Q: The target is a bacterial GAF domain-containing protein, with this sequence: MKTRGNGAQEPSGLDLIRIVSDFAADSGTIHFLGEDGLLHLAAATPGIPDVVLATIRTIPVGKGMAGLAVERKAPVNACNLQTDTSGDVRAGAKATGLAGSIVVPIFDGDAAVGALGVANRAERTFKDDEIARLIEEGRRLATARTSLSGKN

The starting minibinder is: DRIKKYYYSKNTMLARNKDKEKIKKLKKELKENGYAALIFEEPSEDDDDDNSYDWSVLAVKKDGSEPDEKDFTDKDFTYTLV

Backbone model:
């Protein structure tokens, strides 16, 4: 199978910038589920504090917005991370200075294989059509990852 | 030390300026020229403390091609191609 000639080690990074820009968000992250059963950070936009990045580098399923999105196979949102009382938001997320946030599962078929998150500094409620488009972006990311593994 | 916290390695241009309004104008122009663009703020890397911030725009062409040098000609900005 021919590999892509574009260097390929960072396909999710370029897509993440495009996704965040297209959704008029301020930041974003991509995690993929590893063989160890943990979500591993694959891409992040700039501006996330180093202490937060260290905390989110690996995320257990069921923990935080990303871990819950994978566990629930459903979007997890907070209209304002700074004032959220739902219990879905870990204290480290508040250190980002971000407010409106959503994380969607990344699907490969019916399996949640990762998490795609976007956030704004202002309060935001993501509309159903935006959520659906974000899930579709996640499916594209999963497909791109599978193609790099040599599967047709 | 600064490990790969940005997984956006190629075909990405970073433009810096201390003036937020200049950065906002550049972002707008870049988006008109087919780039996806994000603004972020970092504390200045010179020896100043919290009173000095660098504003940045991170830009990538939506079609996946390399940044066009003609879009990054204003010498008032510091440019870094990733």
């Amino acid at each position: 199978m021919k590999t892509r000639g574009n260097g390929a080690q960072e396909p999710s990074g370029l897509d993440l910038i495009r996704i965040v820009s297209d959704f008029a968000a301020d930041s974003g992250t991509i995690h993929f589920l590893g063989e160890d059963g943990l979500l591993h950070l694959a891409a992040a936009t700039p501006g996330i504090p180093d202490v937060v990045l260290a905390t989110i580098r690996t995320i257990p399923v069921g923990k935080g917005m990303a871990g819950l999105a994978v566990e629930r196979k459903a979007p997890v949102n907070a209209c304002n991370l700074q004032t959220d009382t739902s219990g879905d938001v870990r204290a480290g997320a508040k250190a980002t200075g971000l407010a409106g946030s959503i994380v969607v599962p990344i699907f490969d078929g019916d399996a949640a294989v990762g998490a795609l998150g976007v956030a704004n500094r202002a309060e935001r409620t993501f509309k159903d059509d935006e959520i659906a488009r974000l899930i579709e972006e996640g499916r594209r990311l999963a497909t791109a990852r599978t193609s790099l593994s040599g599967k047709n | 030390d600064r490990i790969k916290k940005y997984y956006y390695s190629k075909n990405t241009m970073l433009a810096r300026n201390k003036d937020k309004e200049k950065i906002k104008k550049l972002k707008k122009e870049l988006k008109e020229n087919g780039y996806a663009a994000l603004i972020f703020e970092e504390p200045s890397e010179d020896d100043d403390d919290d009173n000095s911030y660098d504003w940045s725009v991170l830009a990538v062409k939506k079609d996946g091609s390399e940044p066009d040098e003609k879009d990054f000609t204003d010498k008032d900005f510091t440019y870094t191609l990733v």

A: All structures and binding effects here are model predictions, so experiments might show something different.

Q: The first step is Y6->V, in the binder's first helix. What happens?

A: It scores above the start and becomes the parent. Tyrosine lay against target T45 and P46; valine settles on target A42 and A43. The binder shifts, bringing its I3 onto target A54 and its A36 onto target I17. The smaller side chain may let the helix sit more snugly.

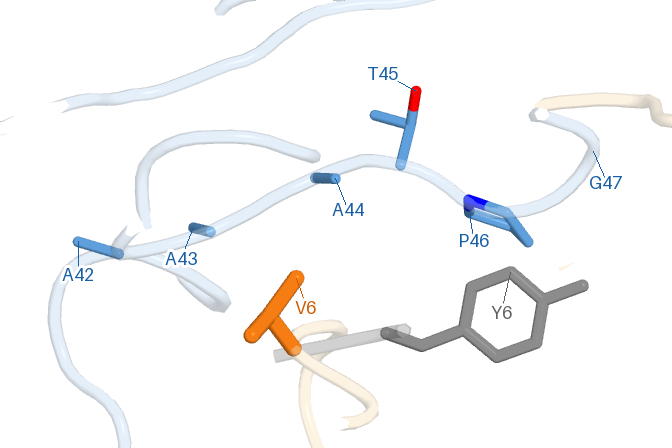
Y6->V near target A42 through G47, with the old side chain gray, the new one orange and target residues blue. The close-ups each come from a single predicted structure, whose polar contacts are dashed; only those that persist from model to model count as bonds in the text.

Q: What about K31->E in the second helix, with A37->D in the second strand?

A: A large predicted loss, so the parent stays. K31 hydrogen-bonded to the backbone of target S21, and A37 bonded to that serine through its own backbone. The variant has no reliable placement. Two new negative charges near target D22 could be unfavorable, though their effects can't be separated.

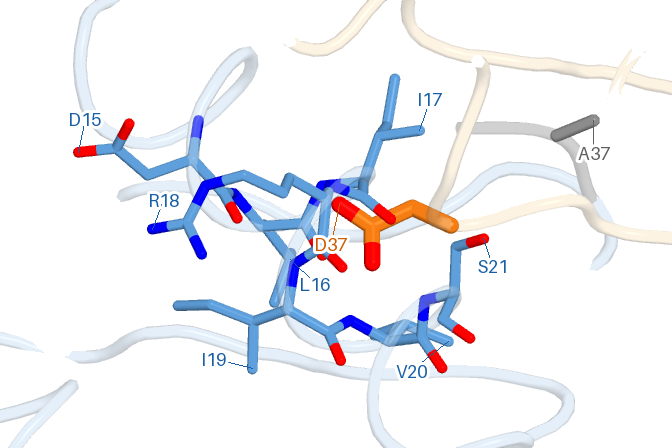
A37->D laid onto the parent's pose, near target I17, R18 and S21.

Q: And V6->M with K10->S, in the following loop?

A: This is a poorer predicted binder and is dropped. Methionine only grazes target G13, L41 and A44, where valine rested on A42 and A43. Serine loses the lysine's faint touch on target Q9, and binder I3 leaves target A54. A long, flexible side chain may seat the helix less well.

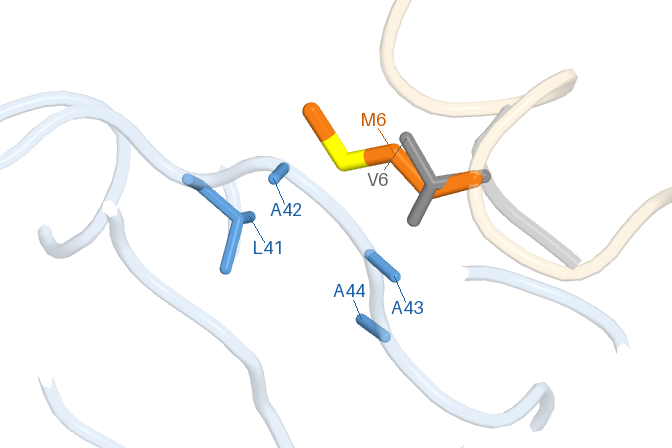
V6->M beside target L41 through A44.

Q: How does V6->T fare alongside A36->Q, in the second strand?

A: It scores far below the parent, with no dependable pose. V6 lay on target A42 and A43, and A36 on target I17 and R18. Both mutations put polar groups into packed positions, a plausible cost at either.

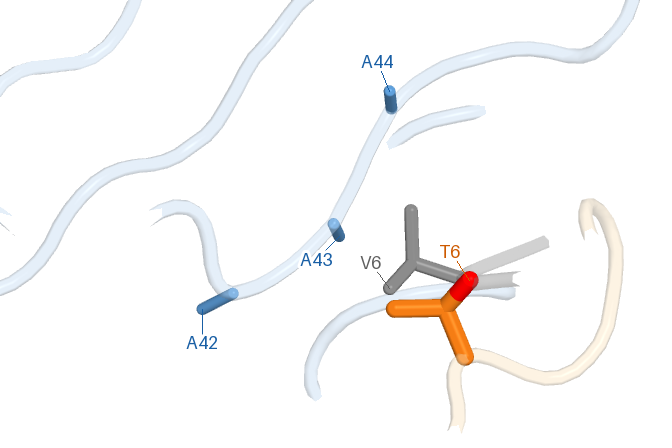
V6->T beside target A42, A43 and A44.

Q: What do K31->L and the second-strand mutation L38->D do?

A: They give a large predicted loss and are discarded. Binder L38 nestled among target I17, V20, S21 and T45, while K31 bonded to the S21 backbone. No trustworthy complex emerges, perhaps because burying aspartate on this largely nonpolar patch means stripping water from a charge.

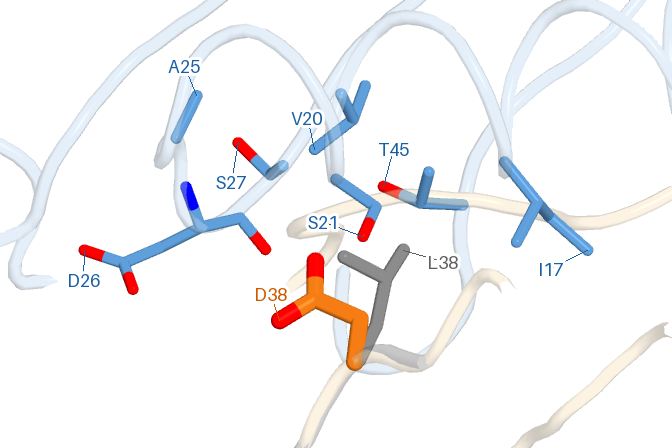
L38->D laid onto the parent's pose, among target I17, V20, S21 and T45.

Q: Next is K5->R in the first helix, with K62->L in a loop.

A: The pair scores below the parent. K62 formed a salt bridge with target D22; leucine leans on target R18 instead and cannot pair with a charge. Arginine loses K5's marginal contact with target D50. The missing salt bridge is the likelier cost.

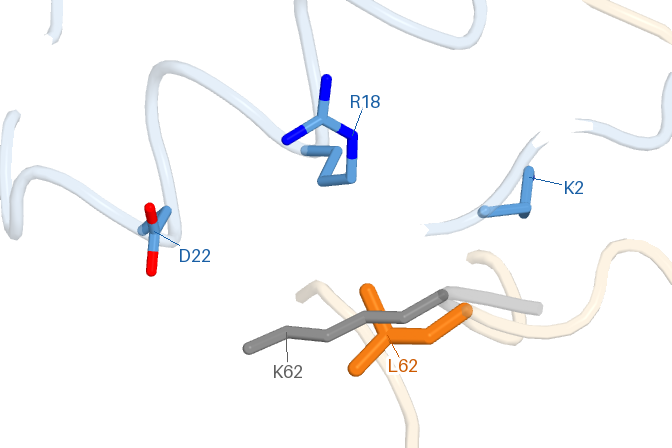
K62->L near target R18 and D22.

Q: What about I3->V, in the first helix, and L38->K?

A: That makes a far poorer predicted binder, whose position is uncertain. Valine shortens the side chain that reached target A54, and lysine brings a charge to the patch around target I17 and V20. Charge of either sign may be unwelcome there.

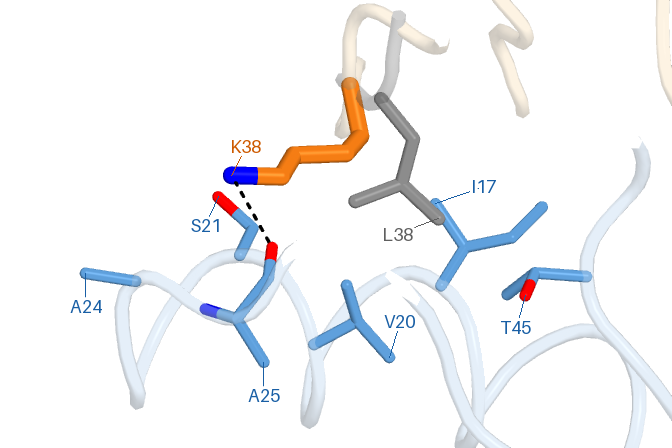
L38->K near target I17, V20, S21 and T45.

Q: And K31->L with L38->I?

A: A predicted gain, and both mutations carry forward. Isoleucine holds target V20, S21 and T45 while letting go of I17. L31 merely brushes target S21, without the old hydrogen bond, so the contacts don't explain the gain. Since K31->L also accompanied L38->D, that earlier loss points to the aspartate.

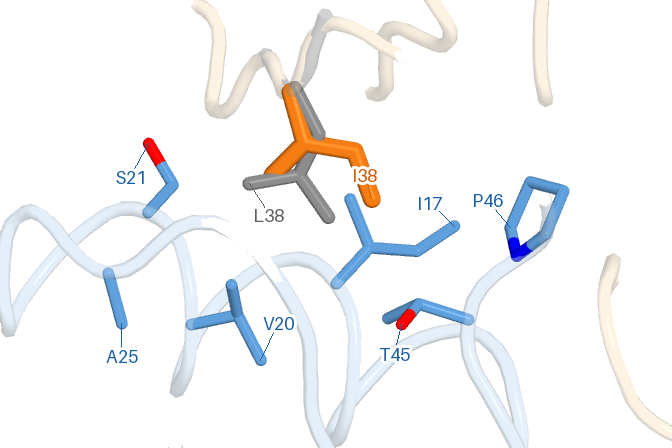
L38->I among target I17, V20, S21 and T45.

Q: How does the loop mutation Y7->F do with L31->A?

A: It scores below the new parent and is set aside. Y7 lay against target A44 and P46, but phenylalanine keeps only P46. Alanine loses the light touch on target S21. The tyrosine hydroxyl may help position the ring, though either mutation could be responsible.

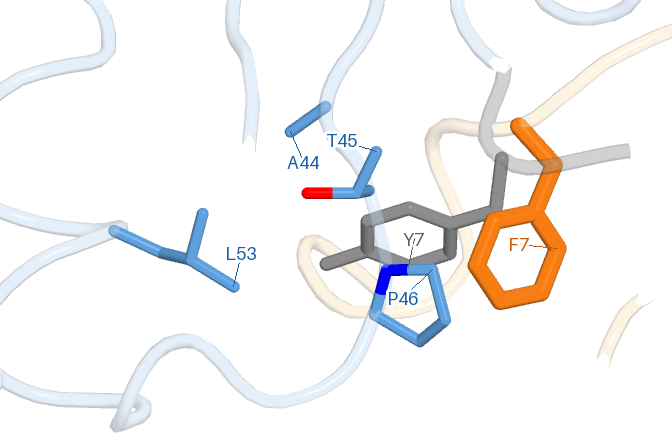
Y7->F near target A44, P46 and L53.

Q: What comes of V6->W with I38->Y?

A: The predicted loss is large, and no convincing pose remains. In the parent, V6 rests on target A43, and I38 on target V20, S21 and T45. Bulky rings probably overfill one or both spaces.

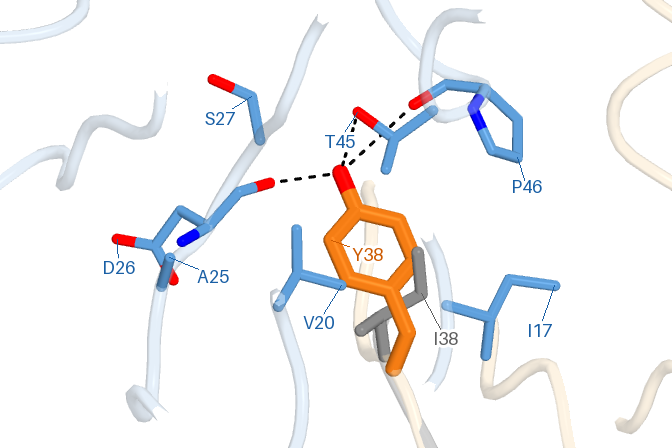
I38->Y near target I17, V20, T45 and P46.

Q: And L31->F with L58->F, in the third strand?

A: This variant scores far below the parent. F31 skims target S21 much as leucine did. L58 spanned target I17 and P46, whereas F58 keeps only P46, which binder I38 now also reaches. The ring may disturb the fit, but these modest contact changes don't account for so large a drop.

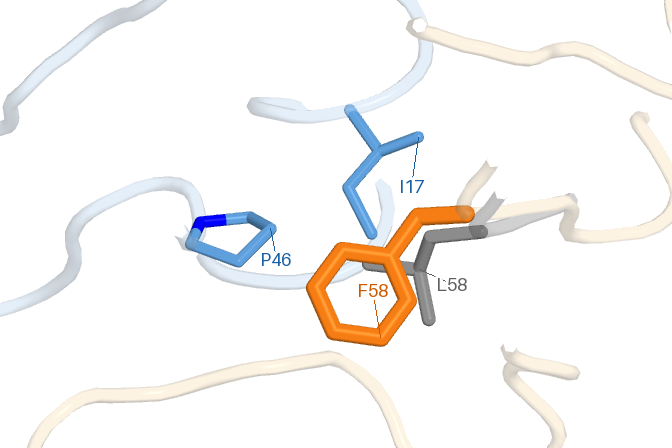
L58->F beside target I17 and P46.

Q: What about K5->Y with N33->L, in the second helix?

A: The result is a better predicted binder, which becomes the parent. Tyrosine just reaches target A42, where lysine had no lasting contact, and position 33 has none before or after. The binder shifts so that its K62 lies against target R18. The benefit may be indirect, and neither mutation can take sole credit.

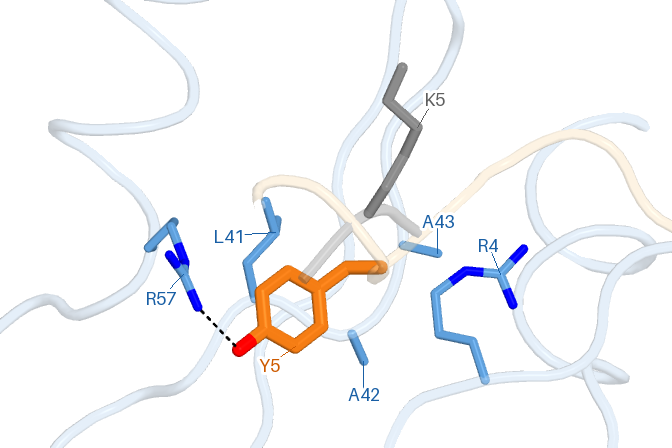
K5->Y near target L41, A42 and A43.

Q: Next come R2->I in the first helix and S9->A in the loop after it.

A: They score about level with the parent, which stays. Alanine packs against target L14, which serine only grazed along with E10, and isoleucine gains a faint touch on target D50. But binder I3 leaves target L53 and binder Y7 leaves target P46, so the changes may cancel.

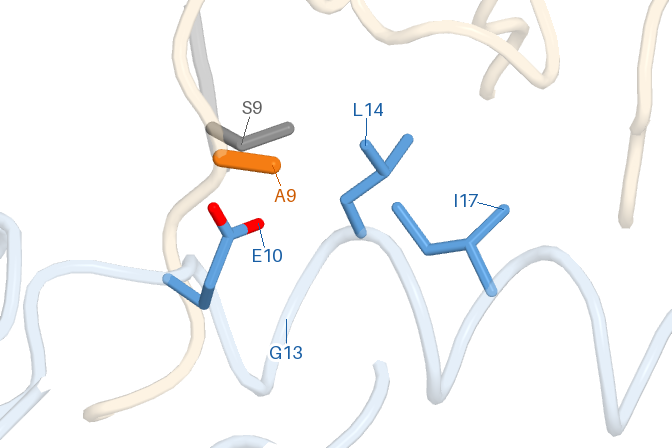
S9->A near target E10, G13, L14 and I17.

Q: How about Y5->L with V60->L, in the third strand?

A: There is no clear predicted change, and neither is kept. L60 covers target L14 and I17 just as valine did. L5 loses the light contact with target A42, and binder K62 comes off target R18, so those two contacts look dispensable.

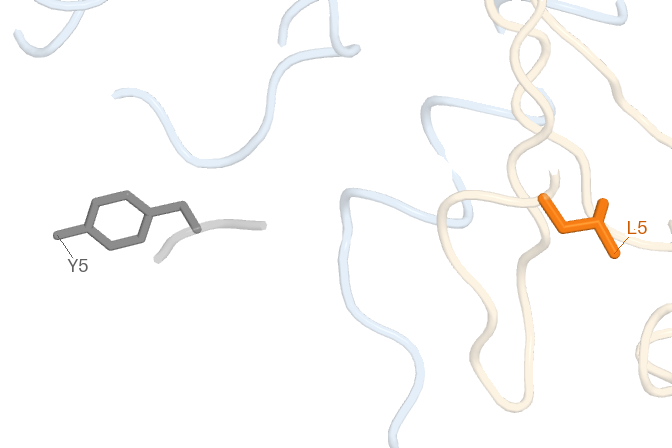
Y5->L with the old binder laid onto the new pose and no target residue close enough to draw.

Q: And L58->A with V60->I?

A: Again the score is about even, and the parent stands. Alanine gives up target P46 and scarcely reaches I17, while position 60 moves from target L14 and I17 to I17 and R18. Either L58 is not essential or the larger isoleucine compensates.

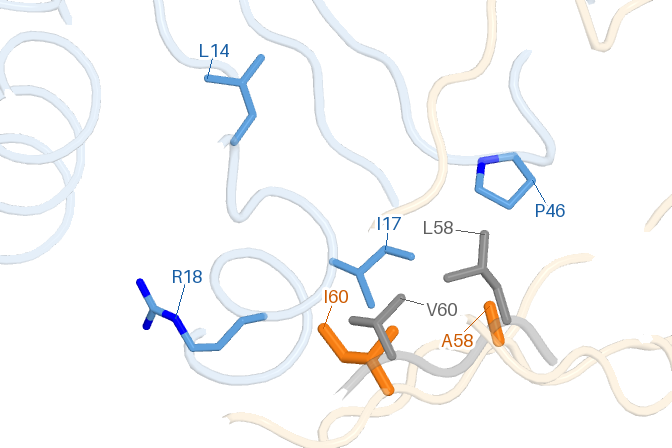
V60->I and L58->A near target L14, I17, R18 and P46.

Q: What does K4->S, in the first helix, do with A37->Q?

A: It makes a far poorer predicted binder that can't be placed reliably. Binder K4 lay along target R4, and A37 made its backbone bond to target S21. Both replacements of A37 accompany large losses, hinting that space is tight there, but neither comes alone.

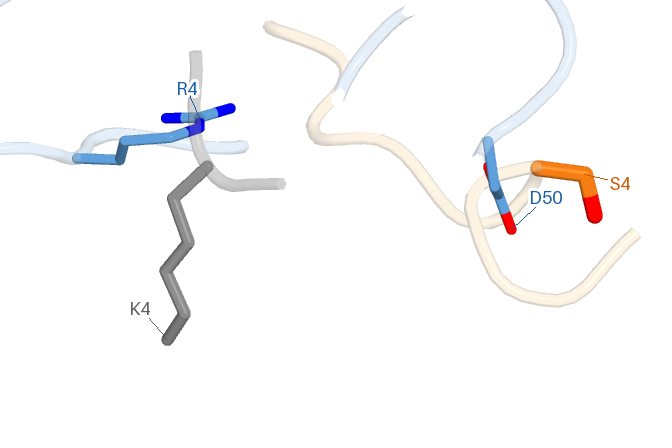
K4->S laid onto the parent's pose, near target R4 and D50.

Q: What about V6->I with K10->A?

A: A predicted loss, so the pair is dropped. V6 has no persistent contact in this parent, and isoleucine only brushes target A44. Position 10 has none either way. The pose shifts, but the contacts offer no clear explanation.

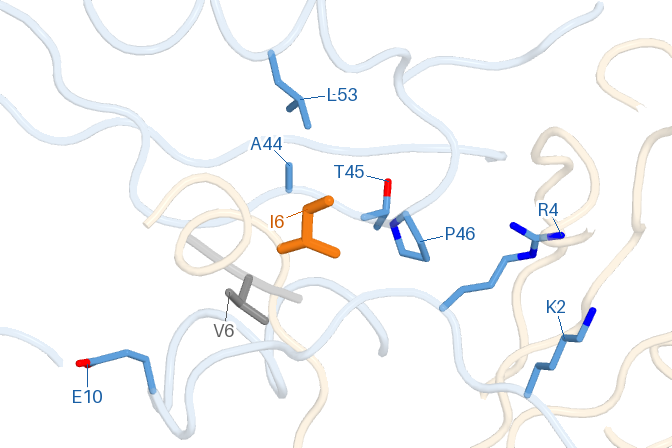
V6->I near target A44, T45, P46 and L53.

Q: And R2->H with the loop mutation D63->F?

A: That scores far below the parent. Neither new side chain holds the target, and D63's slight touch on target L14 disappears. As the binder shifts, its Y7 leaves target P46, its V60 leaves L14 and its K62 leaves R18. The damage seems to come through this wider loosening.

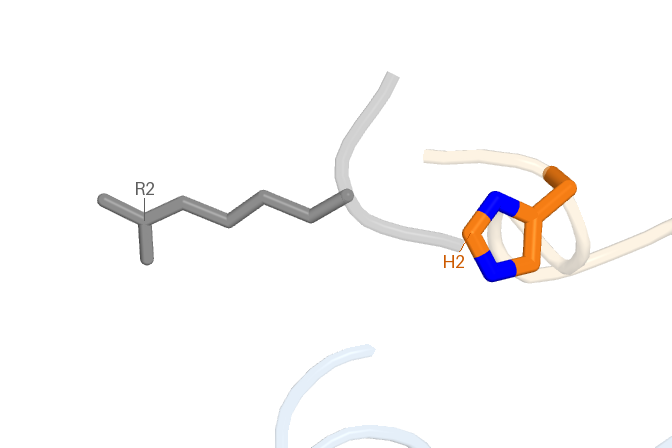
R2->H with the old binder laid onto the new pose and no target residue near enough to show.

Q: How does R2->I fare with L81->F, in the fourth strand?

A: It is a predicted gain, and both are kept. Isoleucine lies against target R57, where arginine had no stable contact and might have been repelled. Position 81 makes no lasting contact before or after. Binder V6, Y7 and I38 gain target L41, L53 and P46, respectively. R2->I brought no gain alongside S9->A, so F81 may contribute indirectly.

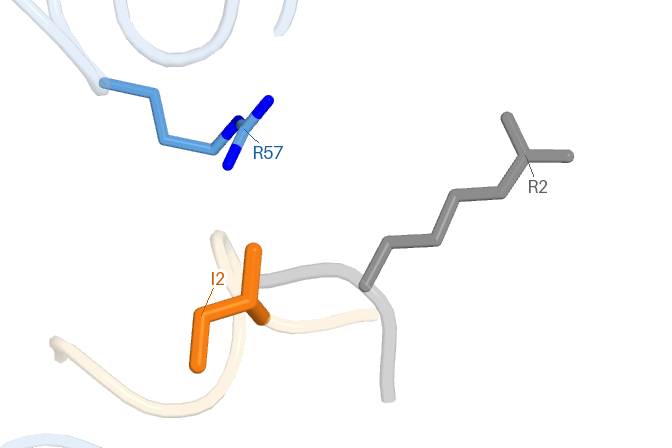
R2->I beside target R57.

Q: Which design comes out best?

A: That last one, which scores far above the start and has a confidently predicted interface. It carries R2->I, K5->Y, Y6->V, K31->L, N33->L, L38->I and L81->F.

Its sequence is: DIIKYVYYSKNTMLARNKDKEKIKKLKKELLELGYAAIIFEEPSEDDDDDNSYDWSVLAVKKDGSEPDEKDFTDKDFTYTFV

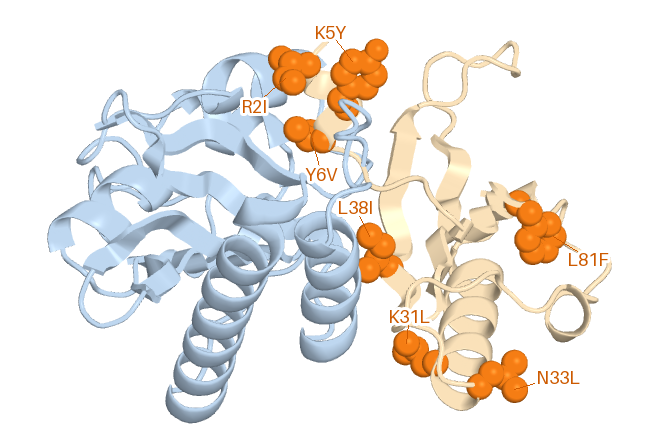
The final complex, with the target pale blue, the binder pale orange and side chains that differ from the start as orange spheres.

Q: What does this target want from a binder?

A: The predictions favor compact nonpolar side chains on the target surface formed by L14, I17, V20, T45 and P46. Binder I38, L58 and V60 supply them, with some latitude at 58 and 60. Binder A37 and I39 add backbone hydrogen bonds to target S21 and R121, and K62 pairs with target D22.

At the binder's N-terminal end, the models favor valine at 6, against target L41, A43 and A44, and tyrosine at 7, against target A44 through P46 and L53, with a hydrogen bond to the I48 backbone. Binder residues 5 through 7 also make backbone bonds to target A8 and A44. Binder I2 and I3 cover target R57 and L53, and Y8 lies over target L14 and I17.

The predictions disfavor charge at binder position 38, large rings at 6, 38 or 58, larger polar residues at 36 or 37, and losing the lysine at 62. These warnings come mostly from paired mutations, so each is tentative.